# Fitting a nanobody to a WbqC-like protein

The surface covered by our nanobody was a largely helical patch on a WbqC-like protein from the PVC group of bacteria. It had two neighboring phenylalanines, with a loop proline nearby and charged side chains around them.

Target sequence: MTCVAGHQPNLYPYGGFFAKAASVDVFVIVDNTQYVKKEYHNRNRIRMSDGSVQWLSIPVKNSGRYKQAINAVEIDNSKNWRHVHERTLFLNYKKAEHFDFFYPRIEEMLRREWVMLADFNISFIRMCFDMLEIRTPLKVASSEGISGASTLLILDICRKTGSESYLHGKHSADYVDFDLLGSAGVRNRIQDYSACPYGQPAGGFAPNLSIIDIFFNCGPMSRELVMKGNSIRELSGPAL

Starting nanobody: EVQLVESGGGLVQAGGSLRLSCVASGIIVSKVIMAWYRQPPGNERDWVATIGQGMSLYADSVKGRFTVSRDNAKNTLYLQMNSLEPEDTATYYCWDSKNRIWGQGTLVTVSS

Structure prediction before any mutation:
Amino acid sequence: MTCVAGHQPNLYPYGGFFAKAASVDVFVIVDNTQYVKKEYHNRNRIRMSDGSVQWLSIPVKNSGRYKQAINAVEIDNSKNWRHVHERTLFLNYKKAEHFDFFYPRIEEMLRREWVMLADFNISFIRMCFDMLEIRTPLKVASSEGISGASTLLILDICRKTGSESYLHGKHSADYVDFDLLGSAGVRNRIQDYSACPYGQPAGGFAPNLSIIDIFFNCGPMSRELVMKGNSIRELSGPAL
Amino acid sequence: EVQLVESGGGLVQAGGSLRLSCVASGIIVSKVIMAWYRQPPGNERDWVATIGQGMSLYADSVKGRFTVSRDNAKNTLYLQMNSLEPEDTATYYCWDSKNRIWGQGTLVTVSS
């Protein structure tokens, strides 16, 4: 039984994103839904050396582009965002145990020419799949002809990938019609990701930061730590 | 005193292979994160590959063609370069993360 999950292409995604990807047979990047300014499309959180949690953001061209799709978002390269990201990561993570192993790869990616936000995000996600040894085939919704919204998007993902099971996020019950999916033959599974604590140089623990925080602080244990926080349950009863 | 000495560079035709060596003294190669960088003529130094902590990472431009390795008995870092392209022409440097020290470099020229 083939299981699939979809996810919008977040910037520097958190561990739960990758735990989900590692837990399915096919992973679909949903690049053709609406860009939302206050979501994780162009930003994510890191831990500063002073212990605070701050946003690291890619500036985008959004003025006058009402409801643009994620894959249509252009990076605003008039802003020196690559240098800002390089300096921020270096200054706040240079003393992390595994910084020197991972930072050159991230720096190399930042130094490339990037025009589209989704291209950067997908490339970073593919790099993370490699680093976390996630062998799940990664597909891009627009390239697969996958379309629709909400529950119908999920159904189309299942059809276009030949999948009989779908892995949802833990808040999917707020907006997914599980009965519709079940009547179409889709077995529903729910991911419940809970970040396992790990050492952060500033002390204490801030959960659900970018995967970058896990790479720099946990190194070769990053996959094990990410997967340890992951749990999956089958939906049961008539609403399958 | 930490020293890194690269060797093995030279002129090679496209499609050819070379093996670069970086002999280290003053550090134990197996106990530090080591990397290869390259500087194409007239350009900035680019990251190529990193090895350490049971893992290896590669720049996309070299993945599948280059292999980083080390020989702990000889305290030496290697870069095996296969299927070379003219775009691989550069001075190649090894790098020691612990002391943040570079070697002198070894020139690789790939002719078309």

Residues were numbered sequentially along each chain, not by an antibody scheme. Every structure and binding effect here was a computed estimate that would need confirming by experiment.

At the start, the binder's Ile33, Thr50, Met55 and Leu57 gathered around the target's Phe101, while its Trp95, Ser97 and Arg100 met the target's Asp100. The binder's framework added salt bridges, from Asp60 to the target's Arg105 and Arg112, and from Lys63 to the target's Asp130.

## 1. Binder positions 50 and 56

We began with two edits in CDR2, threonine 50 to serine and serine 56 to arginine. Relative to the starting design, they made the predicted interaction stronger.

Ser50 still lay against the target's Phe101, and position 56 only grazed that ring before and after. The binder's Leu57 gained contact with the target's Arg105. Perhaps losing a methyl group let the surfaces settle together, but neither edit was tested alone. Both went into the current lead.

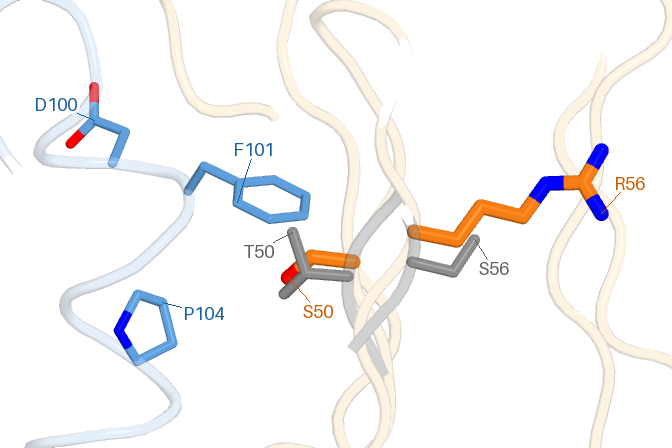
Threonine 50 to serine and serine 56 to arginine, with old side chains gray, new ones orange, and the target's Asp100, Phe101 and Pro104 blue. Dashes in these pictures mark polar contacts in a single prediction; only those that persist from model to model count as bonds in the text.

## 2. Binder position 57

Leucine 57 to glycine rendered the binder far less potent in the prediction.

The leucine had rested against the target's Phe101, Arg105 and Met131, and without it no reliable pose emerged. Glycine probably left a hollow in this mostly oily contact, and may have loosened the backbone. Leucine stayed.

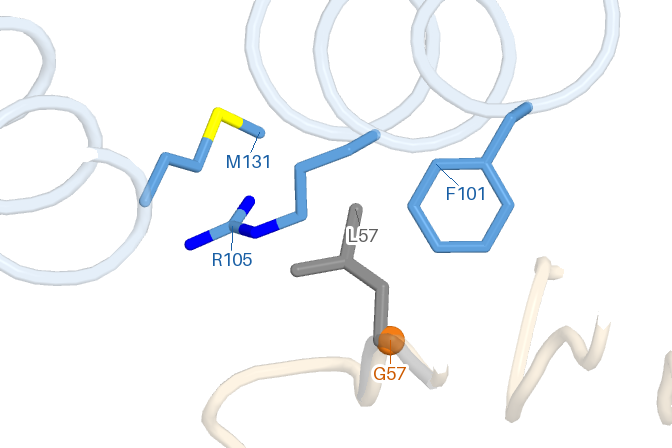
Leucine 57 to glycine, laid onto the earlier pose beside the target's Phe101, Arg105 and Met131.

## 3. Binder positions 33 and 55

Here isoleucine 33 to lysine, with methionine 55 to tryptophan, sharply lowered predicted binding.

Ile33, in CDR1, had touched the target's Asp100 and Phe101, while Met55 had reached its Phe101, Phe102, Gly219 and Pro220. The variant could not be placed with confidence. A charge against an aromatic ring or a rigid indole replacing a pliable chain could have been responsible. Neither edit was kept.

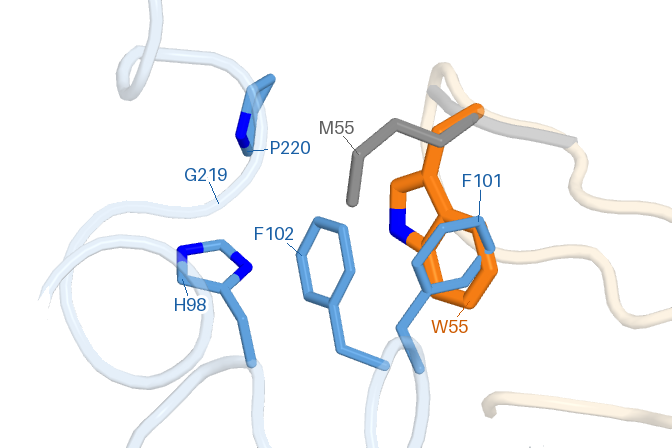
Methionine 55 to tryptophan, superimposed on the earlier pose near the target's Phe101, Phe102 and Pro220.

## 4. Binder position 57

This round evaluated leucine 57 to arginine, and the result was a much looser predicted binder than the current lead.

No dependable pose replaced leucine's contacts. Arginine would presumably have brought a charge between the target's Phe101 and Met131, close to its positive Arg105. Length alone apparently could not substitute for nonpolar packing, and the edit was dropped.

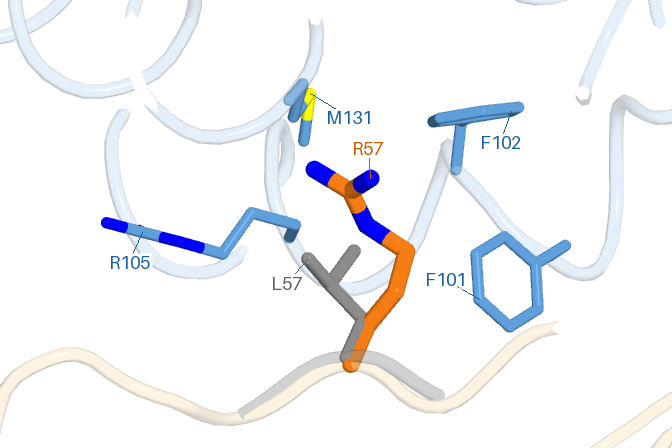
Leucine 57 to arginine, overlaid on the earlier pose with the target's Phe101, Phe102, Arg105 and Met131.

## 5. Binder positions 50 and 97

Relative to the current lead, serine 50 to arginine and serine 97 to asparagine made the modelled interaction far weaker.

The serines had sat against the target's Phe101 and Asp100, respectively, and the variant's placement was uncertain. Both edits added bulk at close quarters. Crowding by arginine seemed plausible, though the pairing left the cause open. Both serines remained.

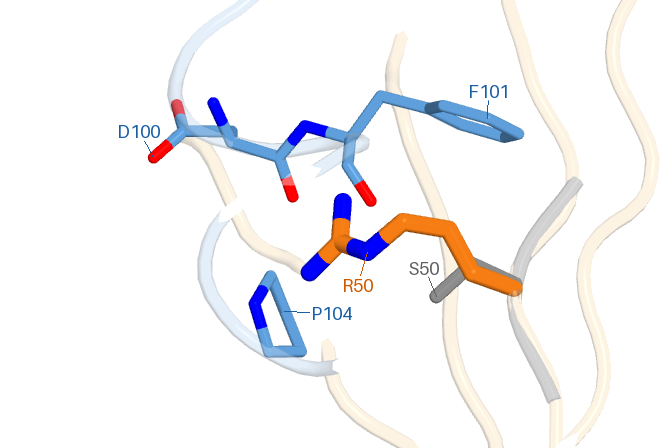
Serine 50 to arginine, set on the earlier pose by the target's Asp100, Phe101 and Pro104.

## 6. Binder position 100

Arginine 100 to tyrosine, in CDR3, left the binder with much lower predicted potency.

The arginine had formed a salt bridge with the target's Asp100. With tyrosine, no convincing complex appeared. A stiff ring was probably a poor replacement for a flexible chain that could aim hydrogen-bond donors at the carboxylate. Arginine was retained.

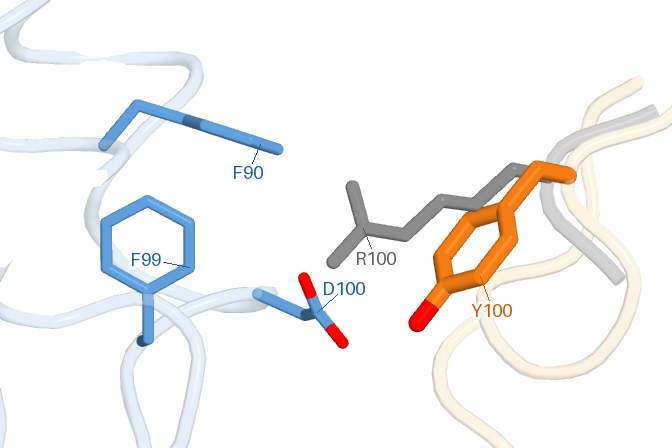
Arginine 100 to tyrosine, laid onto the earlier pose near the target's Phe90, Phe99 and Asp100.

## 7. Binder position 58

Here tyrosine 58 to arginine greatly lowered computed binding.

Both side chains merely brushed the target's Arg105, so the contacts did not explain the loss. Repulsion between the arginines was one possibility, and losing a ring that supported the binder's own fold was another. The edit was discarded.

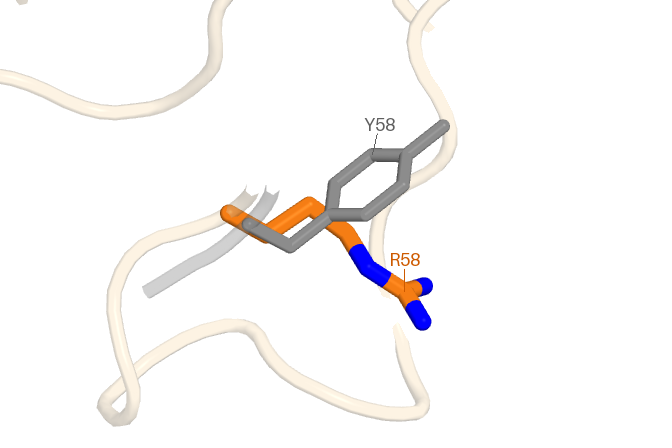
Tyrosine 58 to arginine, with no target residue near enough to be drawn.

## 8. Binder positions 52 and 57

Next came glycine 52 to isoleucine together with leucine 57 to isoleucine, giving a far looser predicted binder than the current lead.

Gly52 had scarcely reached the target's Phe101, whereas Leu57 had pressed against it. The pair yielded no trustworthy pose. Isoleucine branches right beside the backbone, which can be awkward in a tight space, but this round could not tell us which position suffered. Neither edit went forward.

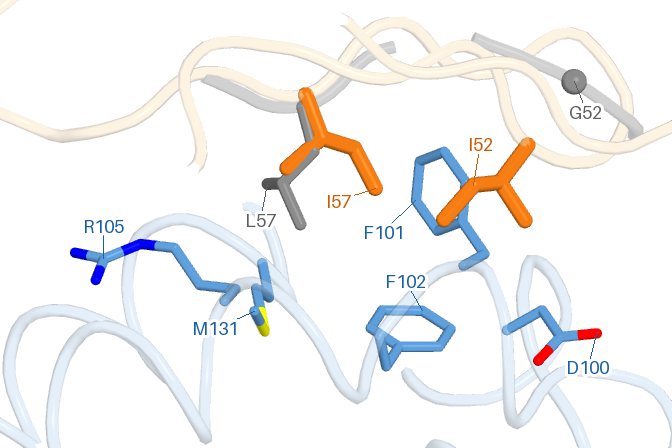
Glycine 52 and leucine 57 each changed to isoleucine, overlaid on the earlier pose near the target's Phe101, Phe102 and Met131.

## 9. Binder position 55

Relative to the current lead, methionine 55 to arginine made the expected interaction much weaker.

Methionine had nestled between the target's two phenylalanines and its Gly219 and Pro220. The arginine variant found no reliable placement. Shedding water from a charged group is costly, and this nonpolar nook likely offered little in return. Methionine stayed.

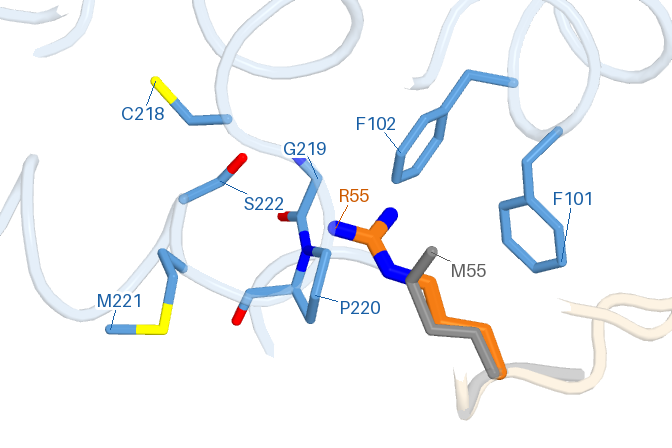
Methionine 55 to arginine, placed on the earlier pose among the target's Phe101, Phe102, Gly219 and Pro220.

## 10. Binder position 52

Glycine 52 to leucine rendered the binder more potent in the prediction.

Where glycine had hardly made contact, leucine leaned on the target's Phe101 and Pro220, apparently filling an empty hydrophobic space. The binder's Leu57 traded the target's Arg105 for Phe102, and its Asp60 gained a backbone hydrogen bond with the target's Glu108. The binder's Gln53 lost its hydrogen bond to the target's His98, seemingly an affordable price. Leu52 joined the current lead.

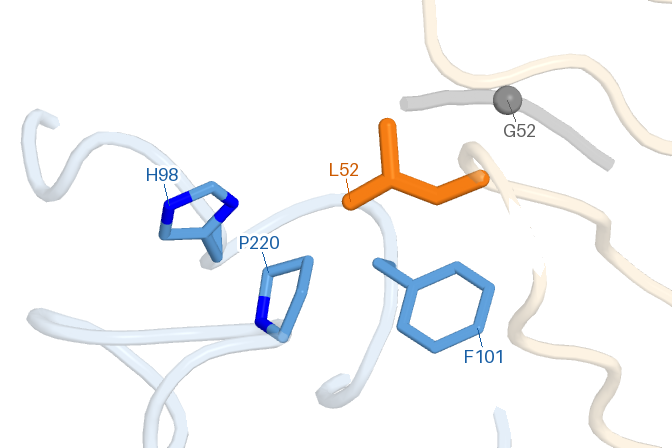
Glycine 52 to leucine, beside the target's His98, Phe101 and Pro220.

## 11. Binder positions 52 and 57

Here leucine 52 to phenylalanine, with leucine 57 to valine, kept predicted binding about steady.

Phe52 preserved leucine's contacts and added the target's His98. The shorter Val57 held the target's Phe101 and picked up Arg105, but lost Phe102 and Met131. The binder's Met55 also touched the target's Gly219. Gains and losses may have cancelled, and both leucines were kept.

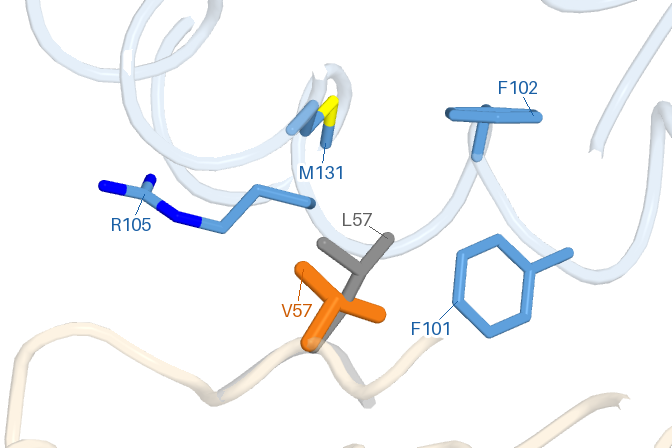
Leucine 57 to valine, with the target's Phe101, Phe102, Arg105 and Met131.

## 12. Binder position 57

Leucine 57 to isoleucine was then evaluated alone, and the result was predicted to bind about as tightly as the current lead.

Isoleucine kept the target's Phe101 and Met131, giving up only Phe102. This suggested that aliphatic bulk mattered more here than exact shape. It also cast suspicion on Ile52 in round 8, although the background had since changed. The current lead kept leucine.

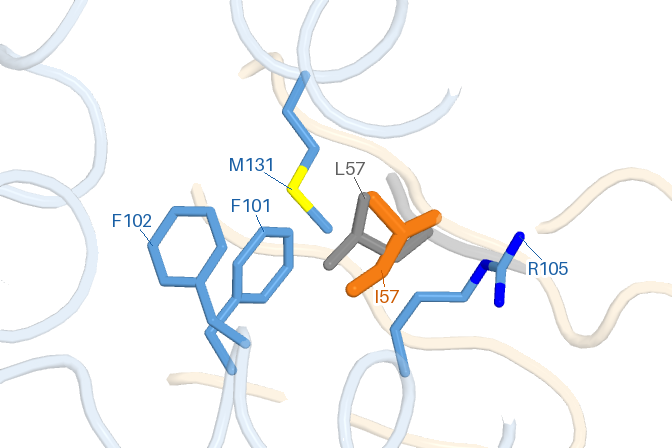
Leucine 57 to isoleucine, facing the target's Phe101, Phe102, Arg105 and Met131.

## 13. Binder position 59

Relative to the current lead, alanine 59 to serine made the computed interaction stronger.

Alanine, at the end of CDR2, had only skimmed the target's Glu108. Serine formed a hydrogen bond with it, and the likely benefit was a polar partner supplied with almost no extra bulk. Ser59 was carried forward.

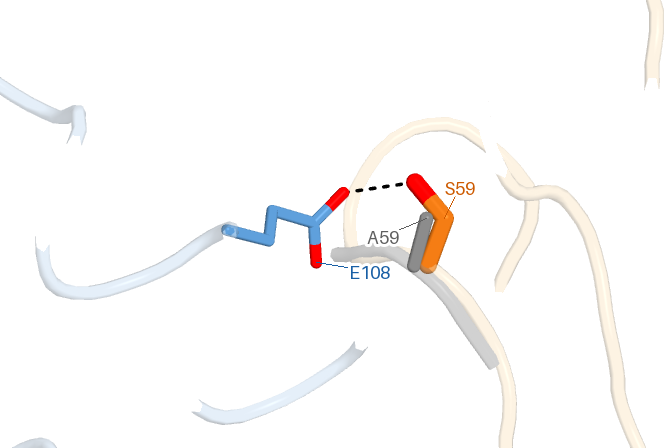
Alanine 59 to serine, next to the target's Glu108.

## 14. Binder positions 58 and 100

Tyrosine 58 to phenylalanine, with arginine 100 to glutamine, left the binder neither more nor less potent to any clear degree in the prediction.

Phe58, like tyrosine, stayed at the fringe of the target's Arg105. Gln100 replaced the salt bridge to the target's Asp100 with a hydrogen bond, and the binder's Ser97 added another. Neutral donors could apparently stand in for the charge, at least in this pairing. The current lead was unchanged.

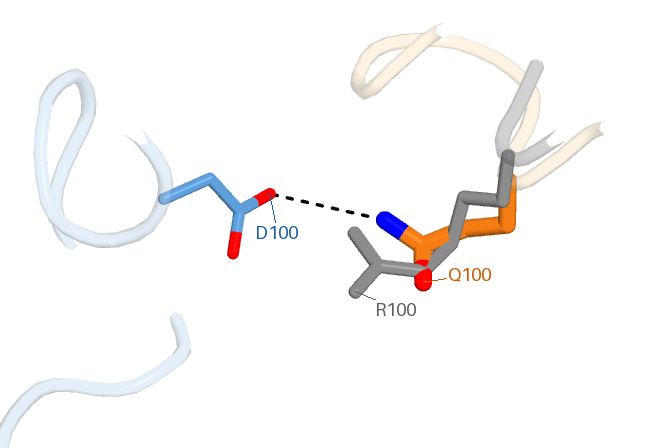
Arginine 100 to glutamine, alongside the target's Asp100.

## 15. Binder positions 52 and 100

Here leucine 52 to isoleucine, with arginine 100 to alanine, lowered predicted binding steeply.

Leu52 had covered the target's Phe101 and Pro220, and Arg100 had paired with its Asp100. The variant had no credible pose. Alanine offered the carboxylate no donor, and isoleucine again put a branch near the backbone, so either might have been responsible. Neither was adopted.

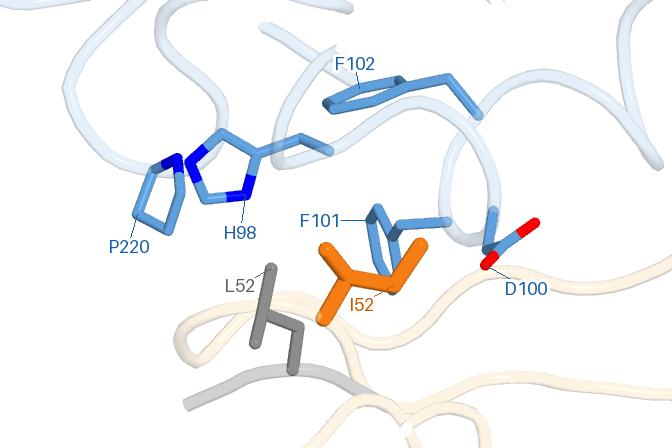
Leucine 52 to isoleucine, superimposed on the earlier pose near the target's His98, Phe101 and Pro220.

## What the predictions favored

The best design came from round 13 and carried Ser50, Leu52, Arg56 and Ser59. It was predicted to bind far better than the start, with a confidently modelled interface.

Final nanobody: EVQLVESGGGLVQAGGSLRLSCVASGIIVSKVIMAWYRQPPGNERDWVASILQGMRLYSDSVKGRFTVSRDNAKNTLYLQMNSLEPEDTATYYCWDSKNRIWGQGTLVTVSS

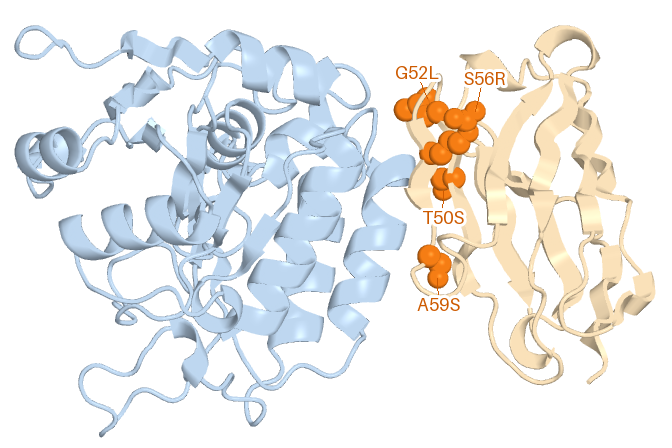
The final complex, with the target pale blue, the binder pale orange and the side chains changed from the start as orange spheres.

The predictions favored a nonpolar cover over the target's Phe101, Phe102, Met131 and Pro220. On the binder, that meant leucine at 52, methionine at 55 and a branched aliphatic side chain at 57, flanked by Ile33 and a small residue at 50.

Around that core, they favored polar partners: the binder's Ser59 for the target's Glu108, and a flexible donor at binder position 100, arginine or possibly glutamine, for the target's Asp100. The binder's Trp47, Asp60, Lys63 and Trp95 also contacted the target but were never varied.

The edits to avoid, by these predictions, were arginine at binder positions 55, 57 or 58, glycine at 57, and tyrosine at 100. Lys33, Arg50, Ile52, Trp55, Asn97 and Ala100 in the binder remained suspect, having fared badly only alongside other edits.